A nanobody against the ribonuclease VapC

The target is VapC, a ribonuclease from Rhodospirillales, and the sequence used here may be one domain of the protein.

Target: MVVVDASVAVKWFVPEENWPVARRLLTLDLAMVAPDILAMETMSALLRKHRRREVVDQLPGQALGLLAALRVEAVPHGPLLREATALSLRCRHAVCDCFYLLVAQRRGLPLATFDRRLAALAGSLAIPLWSPDRVQEAP

The site is mostly helical. It offers nonpolar side chains such as F13, L26, L59, L66 and L70, along with the charged R23 and, in loops, D29 and R71. The binder is a nanobody of 117 residues, with binding loops CDR1, CDR2 and CDR3.

Starting binder: QVQLQESGGGLVQAGGSLRLSCKASGITVSRYDMTWYRQAPGKERELVALILTNGRTYTVDSVKGRFTISRDNVQNTVYLEMNNLKPEDTAVYYCNAVNLQRQQFYWGQGTQVTVSS

In silico complex, binder last:
């Protein structure tokens, strides 16, 4: 199993840097898990791209349907909120990102992310990184 | 130029089976994420089943174990095998071909499935 974040999920639907590596996760027989905010964060990013005219009108709605069909296990964020808030304050990092760290830590799972700051924080917390991008191995 | 033609719909009794076909022209189905959607009267269109370019399949929970999506690359056709049909499966079924990386989206005209009790 692997924890995936929005930086991975966005690349499933948009041809950003490393998108083929992100899509490779979908070809593996590897169960994926995330805090239940994943779909919201992914859609927020895609809708922002749409407002900037970087994607066509159909993409956000199609991506929403495909994301639901990919069956990423959703972990409720509510029970994690107190700890995520504490971690956010201690690390001066976005609380939404802290949910991904807590899911990975509690489940003993690697984190897949293309967010370099989140990857560095995962390292400081001894959370293993899934290696879809060799740049994440440097910090 | 691109056409997706659905067929195989019709009227069937509850517990019955149907096989839907989506014949493609102007694209090669193996290069697209192929999807079946359905739309019941007064409801929004919903995803039912998906087959990725690598052949991996997904189905929504409401039809899992009853519906199977498959692809025939020689015939350039995608199928939806529907078993143990229920009245709530009554809808227009649409075939859809998607390449999100190139932002290409194609829809068929739909085929009516009616399941009577």
């Amino acid at each position: 199993m692997v924890v995936v974040d929005a930086s991975v999920a966005v690349k499933w639907f948009v041809p950003e840097e490393n998108w083929p590596v992100a899509r490779r996760l979908l070809t593996l027989d590897l169960a994926m898990v995330a805090p239940d905010i994943l779909a919201m964060e992914t859609m927020s990013a895609l809708l922002r791209k749409h407002r900037r005219r970087e994607v066509v009108d159909q993409l956000p709605g199609q991506a929403l349907g495909l994301l639901a069909a990919l069956r990423v296990e959703a972990v409720p964020h509510g029970p994690l909120l107190r700890e995520a808030t504490a971690l956010s304050l201690r690390c001066r990092h976005a609380v939404c990102d802290c949910f991904y760290l807590l899911v990975a830590q509690r489940r003993g799972l690697p984190l897949a992310t293309f967010d370099r700051r989140l990857a560095a924080l995962a390292g400081s917390l001894a959370i293993p990184l899934w290696s879809p991008d060799r740049v994440q191995e440097a910090p | 130029q691109v056409q997706l033609q659905e067929s195989g719909g019709g009227l069937v009794q509850a517990g019955g089976s149907l096989r839907l076909s989506c014949k493609a022209s102007g694209i090669t189905v193996s290069r697209y994420d192929m999807t079946w959607y359905r739309q019941a009267p007064g409801k929004e269109r919903e995803l039912v089943a998906l087959i990725l370019t690598n052949g991996r399949t997904y189905t929504v929970d409401s039809v899992k174990g009853r519906f199977t999506i498959s692809r025939d690359n020689v015939q350039n056709t995608v199928y939806l095998e529907m078993n143990n049909l229920k009245p709530e499966d009554t809808a227009v079924y649409y075939c859809n071909a998607v390449n999100l990386q190139r932002q290409q989206f194609y829809w068929g005209q739909g085929t009516q499935v009616t399941v009577s009790s």

Residues are numbered sequentially along each chain, without an antibody numbering scheme. Every structure and change in binding described here is computed, and none has been measured. Each candidate is made from, and compared with, the best design so far, called the template. Swaps always refer to the binder.

1. R56→Q is expected to hurt. In CDR2, R56 forms a salt bridge with target D29 and a hydrogen bond to the backbone of target L28. Glutamine is shorter and neutral, so it cannot keep the charge pair, which may matter in this template. The candidate has no reliable pose, and R56 stays.

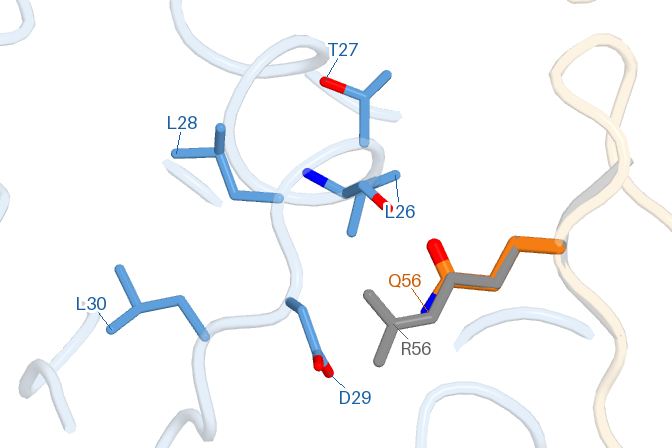
R56→Q, overlaid on the template's pose near target L28 and D29, with the old side chain gray, the new one orange and target residues blue. Throughout, dashed lines are the polar contacts of just the one model drawn; some don't hold up in repeat predictions, and the text doesn't count them.

2. Y58→D comes out behind in the prediction. The CDR2 tyrosine rests against target A69 and L70. Aspartate would bring a charge close to this nonpolar patch while covering little of it, a plausible cost, although the model cannot place the candidate with confidence.

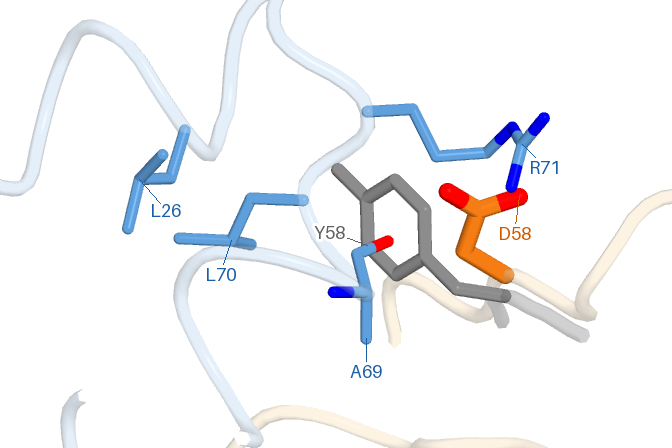
Y58→D beside target L26, A69, L70 and R71.

3. Q103→F underperforms in silico. This CDR3 glutamine lies along target V55, V56 and L59 and hydrogen-bonds to the backbone of that V56. Phenylalanine suits such greasy neighbors in principle, but it cannot supply the polar link. No dependable pose is available to confirm that explanation.

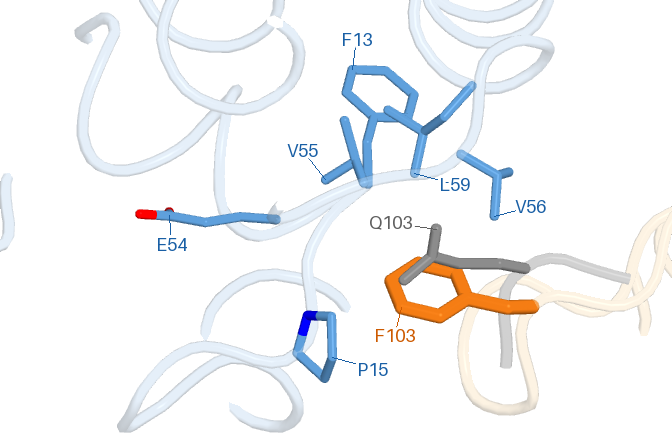
Q103→F, overlaid on the template's pose near target V55, V56 and L59.

4. Y58→W is expected to give a weaker binder. Tryptophan keeps the aromatic character that tyrosine presents to target A69 and L70, so its greater bulk may be the difficulty. Its placement is uncertain, and the tyrosine is retained.

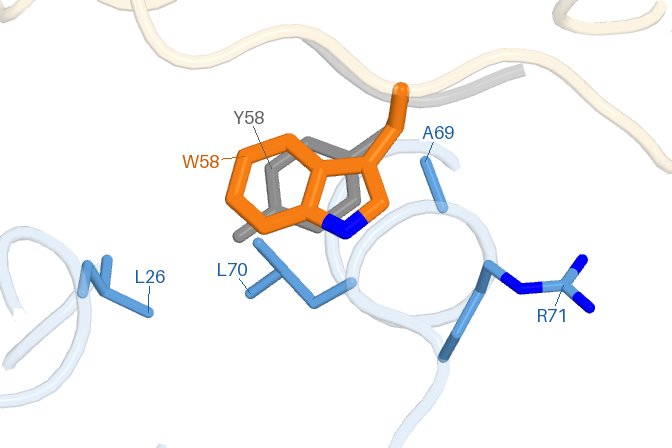
Y58→W with target L26, A69, L70 and R71.

5. N54→D + R56→K + Q103→L falls behind the template in the prediction. The swaps add a negative charge where N54 touches target T27, alter the group that pairs with target D29, and remove the side-chain amide near target V56. The new contacts are unresolved, and no single swap can be blamed.

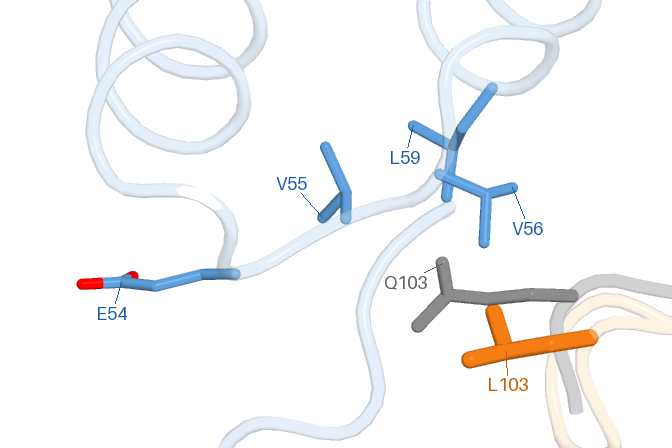
Q103→L, overlaid on the template's pose near target E54, V55, V56 and L59.

6. L52→M is expected to hurt. L52, in CDR2, sits against target L26. Methionine is also nonpolar, but its flexible, unbranched chain may make a less well-defined contact. The pose is too uncertain to tell, and the template stands.

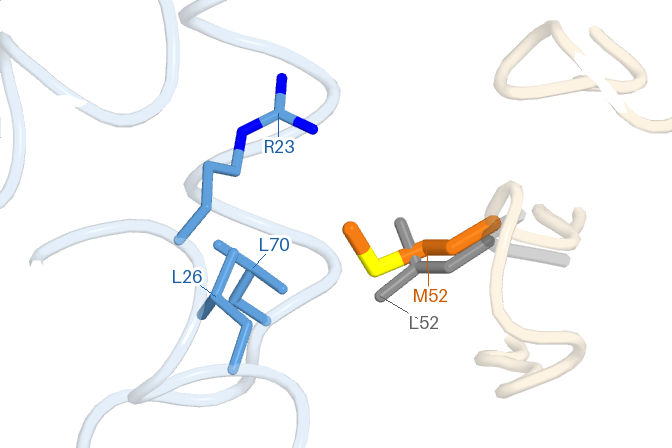
L52→M near target R23, L26 and L70.

7. Y58→K leaves predicted binding about the same. Lysine keeps the contact with target L70 but gives up target A69, and binder R56 loses its hydrogen bond to the target L28 backbone. Lysine's long hydrocarbon stem can probably cover L70 as aspartate could not, suggesting that a ring is dispensable here. The swap is not adopted.

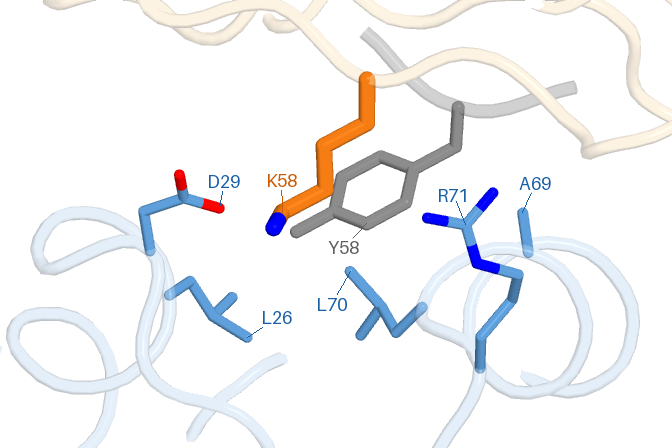
Y58→K among target L26, D29, A69, L70 and R71.

8. F105→D is expected to make a weaker binder. The CDR3 phenylalanine spreads across target V56, Q58, L59 and Q62. A small, charged aspartate would probably leave much of that surface uncovered, and the candidate finds no convincing pose.

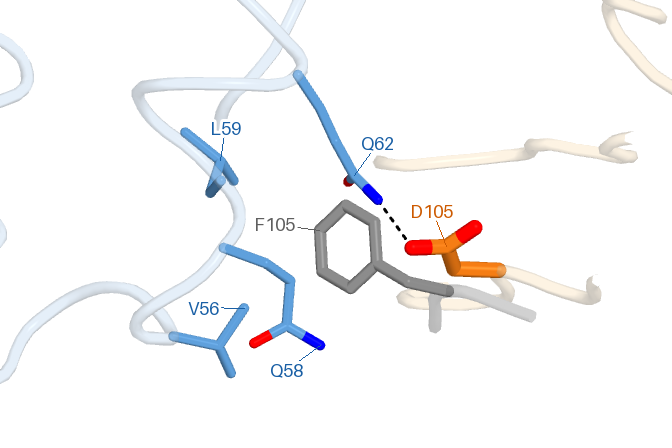
F105→D facing target V56, Q58, L59 and Q62.

9. N54→E comes out ahead in the prediction. The CDR2 asparagine only touches target T27. Glutamate preserves that contact and adds a salt bridge to target R23, which already pairs with binder D33. The added length and negative charge together probably account for the gain. Aspartate appeared here only alongside other swaps, so the two acids cannot be compared directly. E54 enters the template.

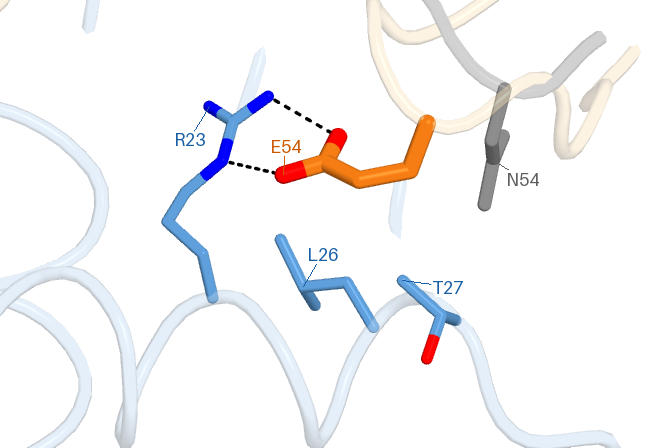
N54→E beside target R23, L26 and T27.

10. L52→N underperforms by a wide margin in silico. A polar amide replaces the leucine that meets target L26. No trustworthy pose emerges, but together with the methionine result this suggests that the spot needs a nonpolar side chain of suitable shape.

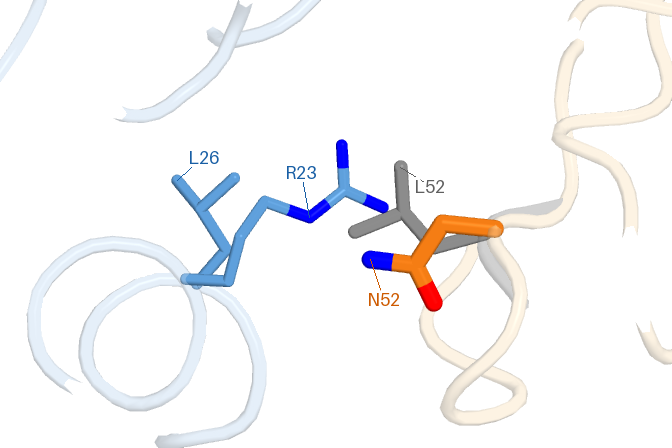
L52→N, overlaid on the template's pose near target R23 and L26.

11. N96→T is expected to give a much weaker binder. N96, at the base of CDR3, only grazes target Q62, and the candidate's pose is unresolved. So slight a contact does not explain so large a loss. The asparagine may help shape the loop, but that is conjecture.

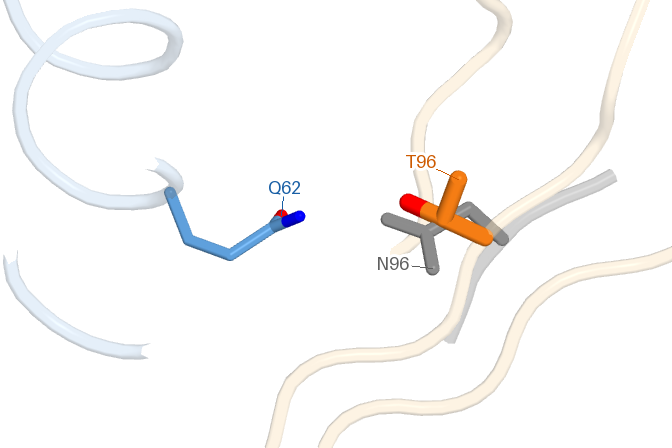
N96→T near target Q62.

12. D33→N comes out far behind in the prediction. D33, in CDR1, forms a salt bridge with target R23. Asparagine has nearly the same shape without the charge, and the model no longer settles on a pose. The charge itself therefore seems important, even with binder E54 engaging the same arginine.

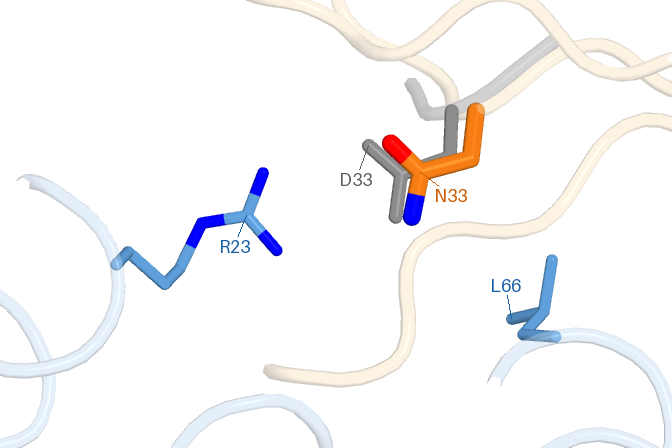
D33→N with target R23 and L66.

13. R56→Q, now made on the template carrying E54, is expected to make little difference. The salt bridge to target D29 and the hydrogen bond to the target L28 backbone disappear, and glutamine merely brushes target L26, T27 and D29. The same swap was predicted to hurt in candidate 1, so the added E54 salt bridge may make the arginine less necessary. R56 remains.

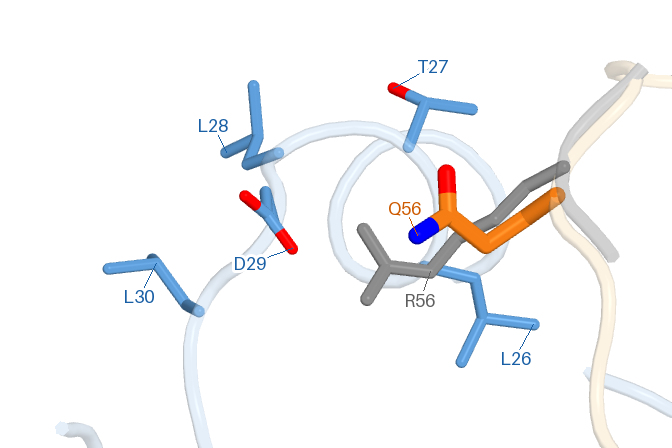
R56→Q alongside target L26, T27, L28 and D29.

14. L50→E + R56→F + Y58→W is expected to hurt greatly. In the template, L50 of CDR2 contacts target L66, R56 pairs with target D29, and Y58 now hydrogen-bonds to the target L26 backbone while touching target L70. A charge beside L66 could be costly, and tryptophan has already underperformed alone. Without a credible pose, the loss cannot be divided among the swaps.

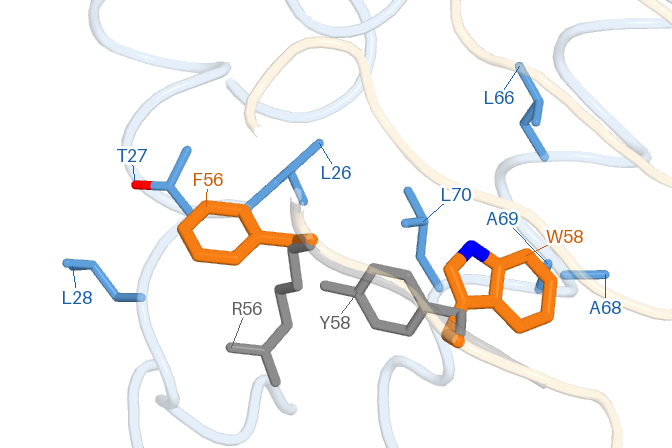
R56→F and Y58→W, overlaid on the template's pose near target L26, L28, A69 and L70.

15. D33→P + T35→S + R56→Y falls far behind in silico. The swaps remove the D33 salt bridge to target R23, trim a CDR1 residue that scarcely reaches target L66, and give up the charge facing target D29. Candidate 12 makes the loss of D33 a likely contributor, but the swaps are not separated and the pose is uncertain.

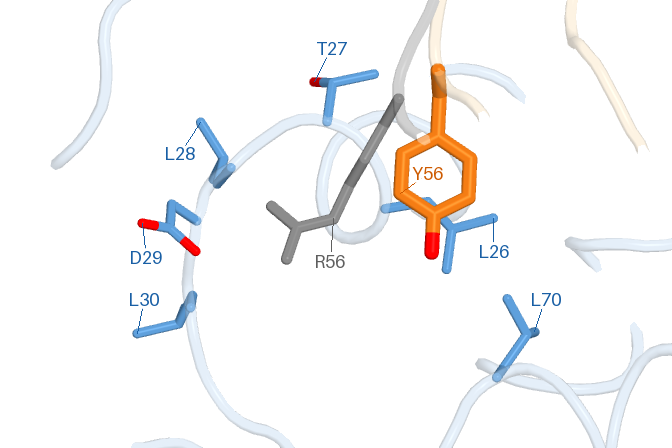
R56→Y near target L26, T27, L28 and D29.

16. L100→F is expected to be a much stronger binder. In the template, this CDR3 leucine nestles among target F13, L59, A63 and L66. Phenylalanine keeps those neighbors and also reaches target Q62. The larger ring probably fills this mostly nonpolar hollow more completely, shielding more of it from water. F100 is carried forward.

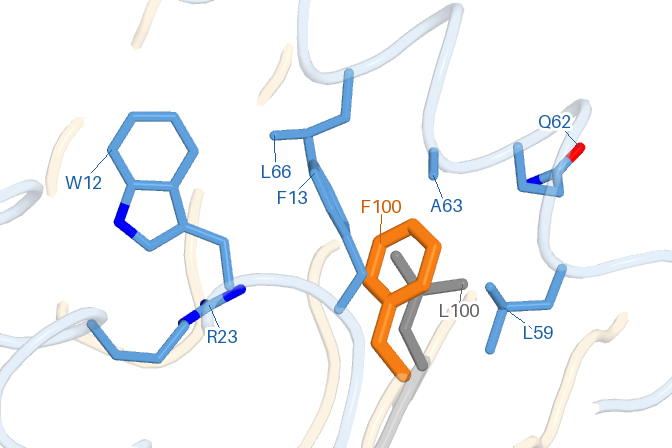
L100→F among target F13, L59, Q62, A63 and L66.

17. L50→Y + L52→F + Y58→L outperforms the template in silico. Y50 keeps the contact with target L66, and F52 extends from target L26 to L66 as well. L58 gives up tyrosine's hydrogen bond to the target L26 backbone but covers both target A69 and L70.

Elsewhere, binder T53 gains a hydrogen bond to target R23, and binder Q101 gains one to the target K11 backbone. Binder L47 moves from target A69 to G65, and F100 loses touch with target L66. The gain may reflect a better overall fit of CDR2, with no swap credited individually. All three join the template.

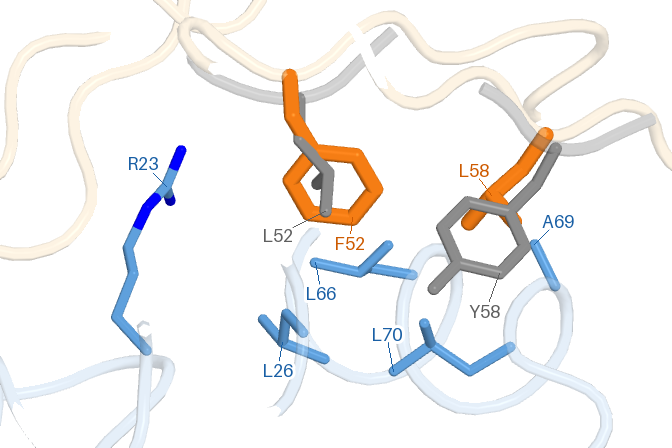
L52→F and Y58→L near target L26, L66, A69 and L70.

18. T59→Y comes out about level in the prediction. T59, in CDR2, hydrogen-bonds through its backbone to target R71. Tyrosine makes no lasting contact with the target, and binder L47 loses its contact with target G65. These contacts appear to matter little here, and T59 is kept.

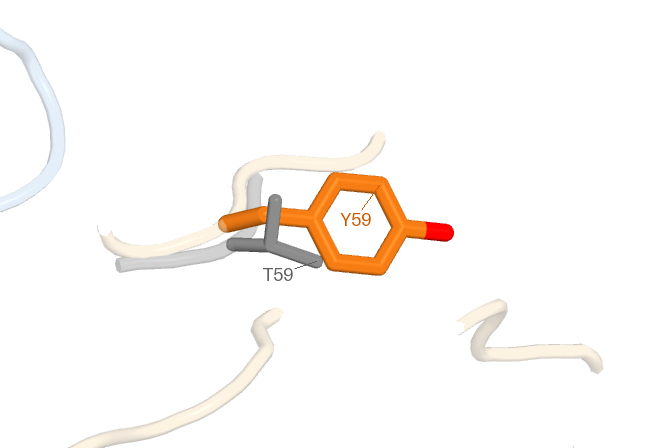
T59→Y, with no target residue close enough to be drawn.

The best design is candidate 17, which differs from the start by L50→Y + L52→F + N54→E + Y58→L + L100→F. It is expected to be a much stronger binder than the starting nanobody, and its interface is modelled with confidence.

Final binder: QVQLQESGGGLVQAGGSLRLSCKASGITVSRYDMTWYRQAPGKERELVAYIFTEGRTLTVDSVKGRFTISRDNVQNTVYLEMNNLKPEDTAVYYCNAVNFQRQQFYWGQGTQVTVSS

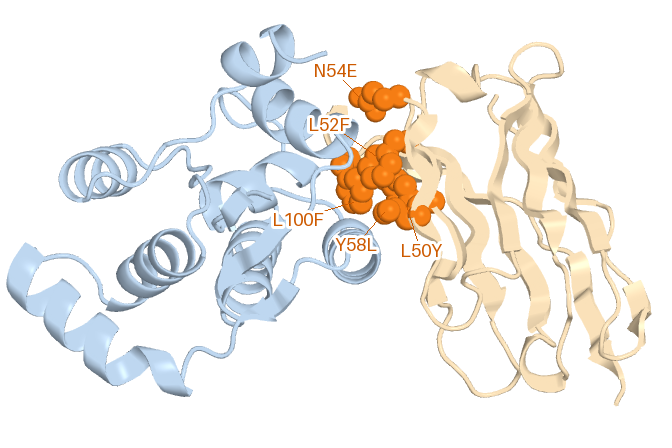
The final complex, with the target pale blue, the binder pale orange and the side chains that differ from the start as orange spheres.

The predictions favor a binder that covers this target's nonpolar surface and meets its R23 with negative charge. In CDR3, they favor phenylalanine at 100 against target F13, L59 and A63, and keeping F105 over target V56 and L59. They also favor retaining Q103, which hydrogen-bonds to the target backbone, and N96, which in the final model hydrogen-bonds to target Q62. Around target R23, the preferred binder residues are the acids D33 and E54.

Across target L26, L66, A69 and L70, the predictions favor binder Y50, F52 and L58 as a set. Binder position 59 tolerates tyrosine, and R56 opposite target D29 appears less important once E54 is present. The swaps to avoid, by the same predictions, are those that neutralize binder D33, put asparagine or methionine at 52, place aspartate at 58 or 105, or put threonine at 96. Added bulk is favored only in particular places: a large ring is expected to help at 100, whereas tryptophan at 58 and phenylalanine at 103 are expected to hurt.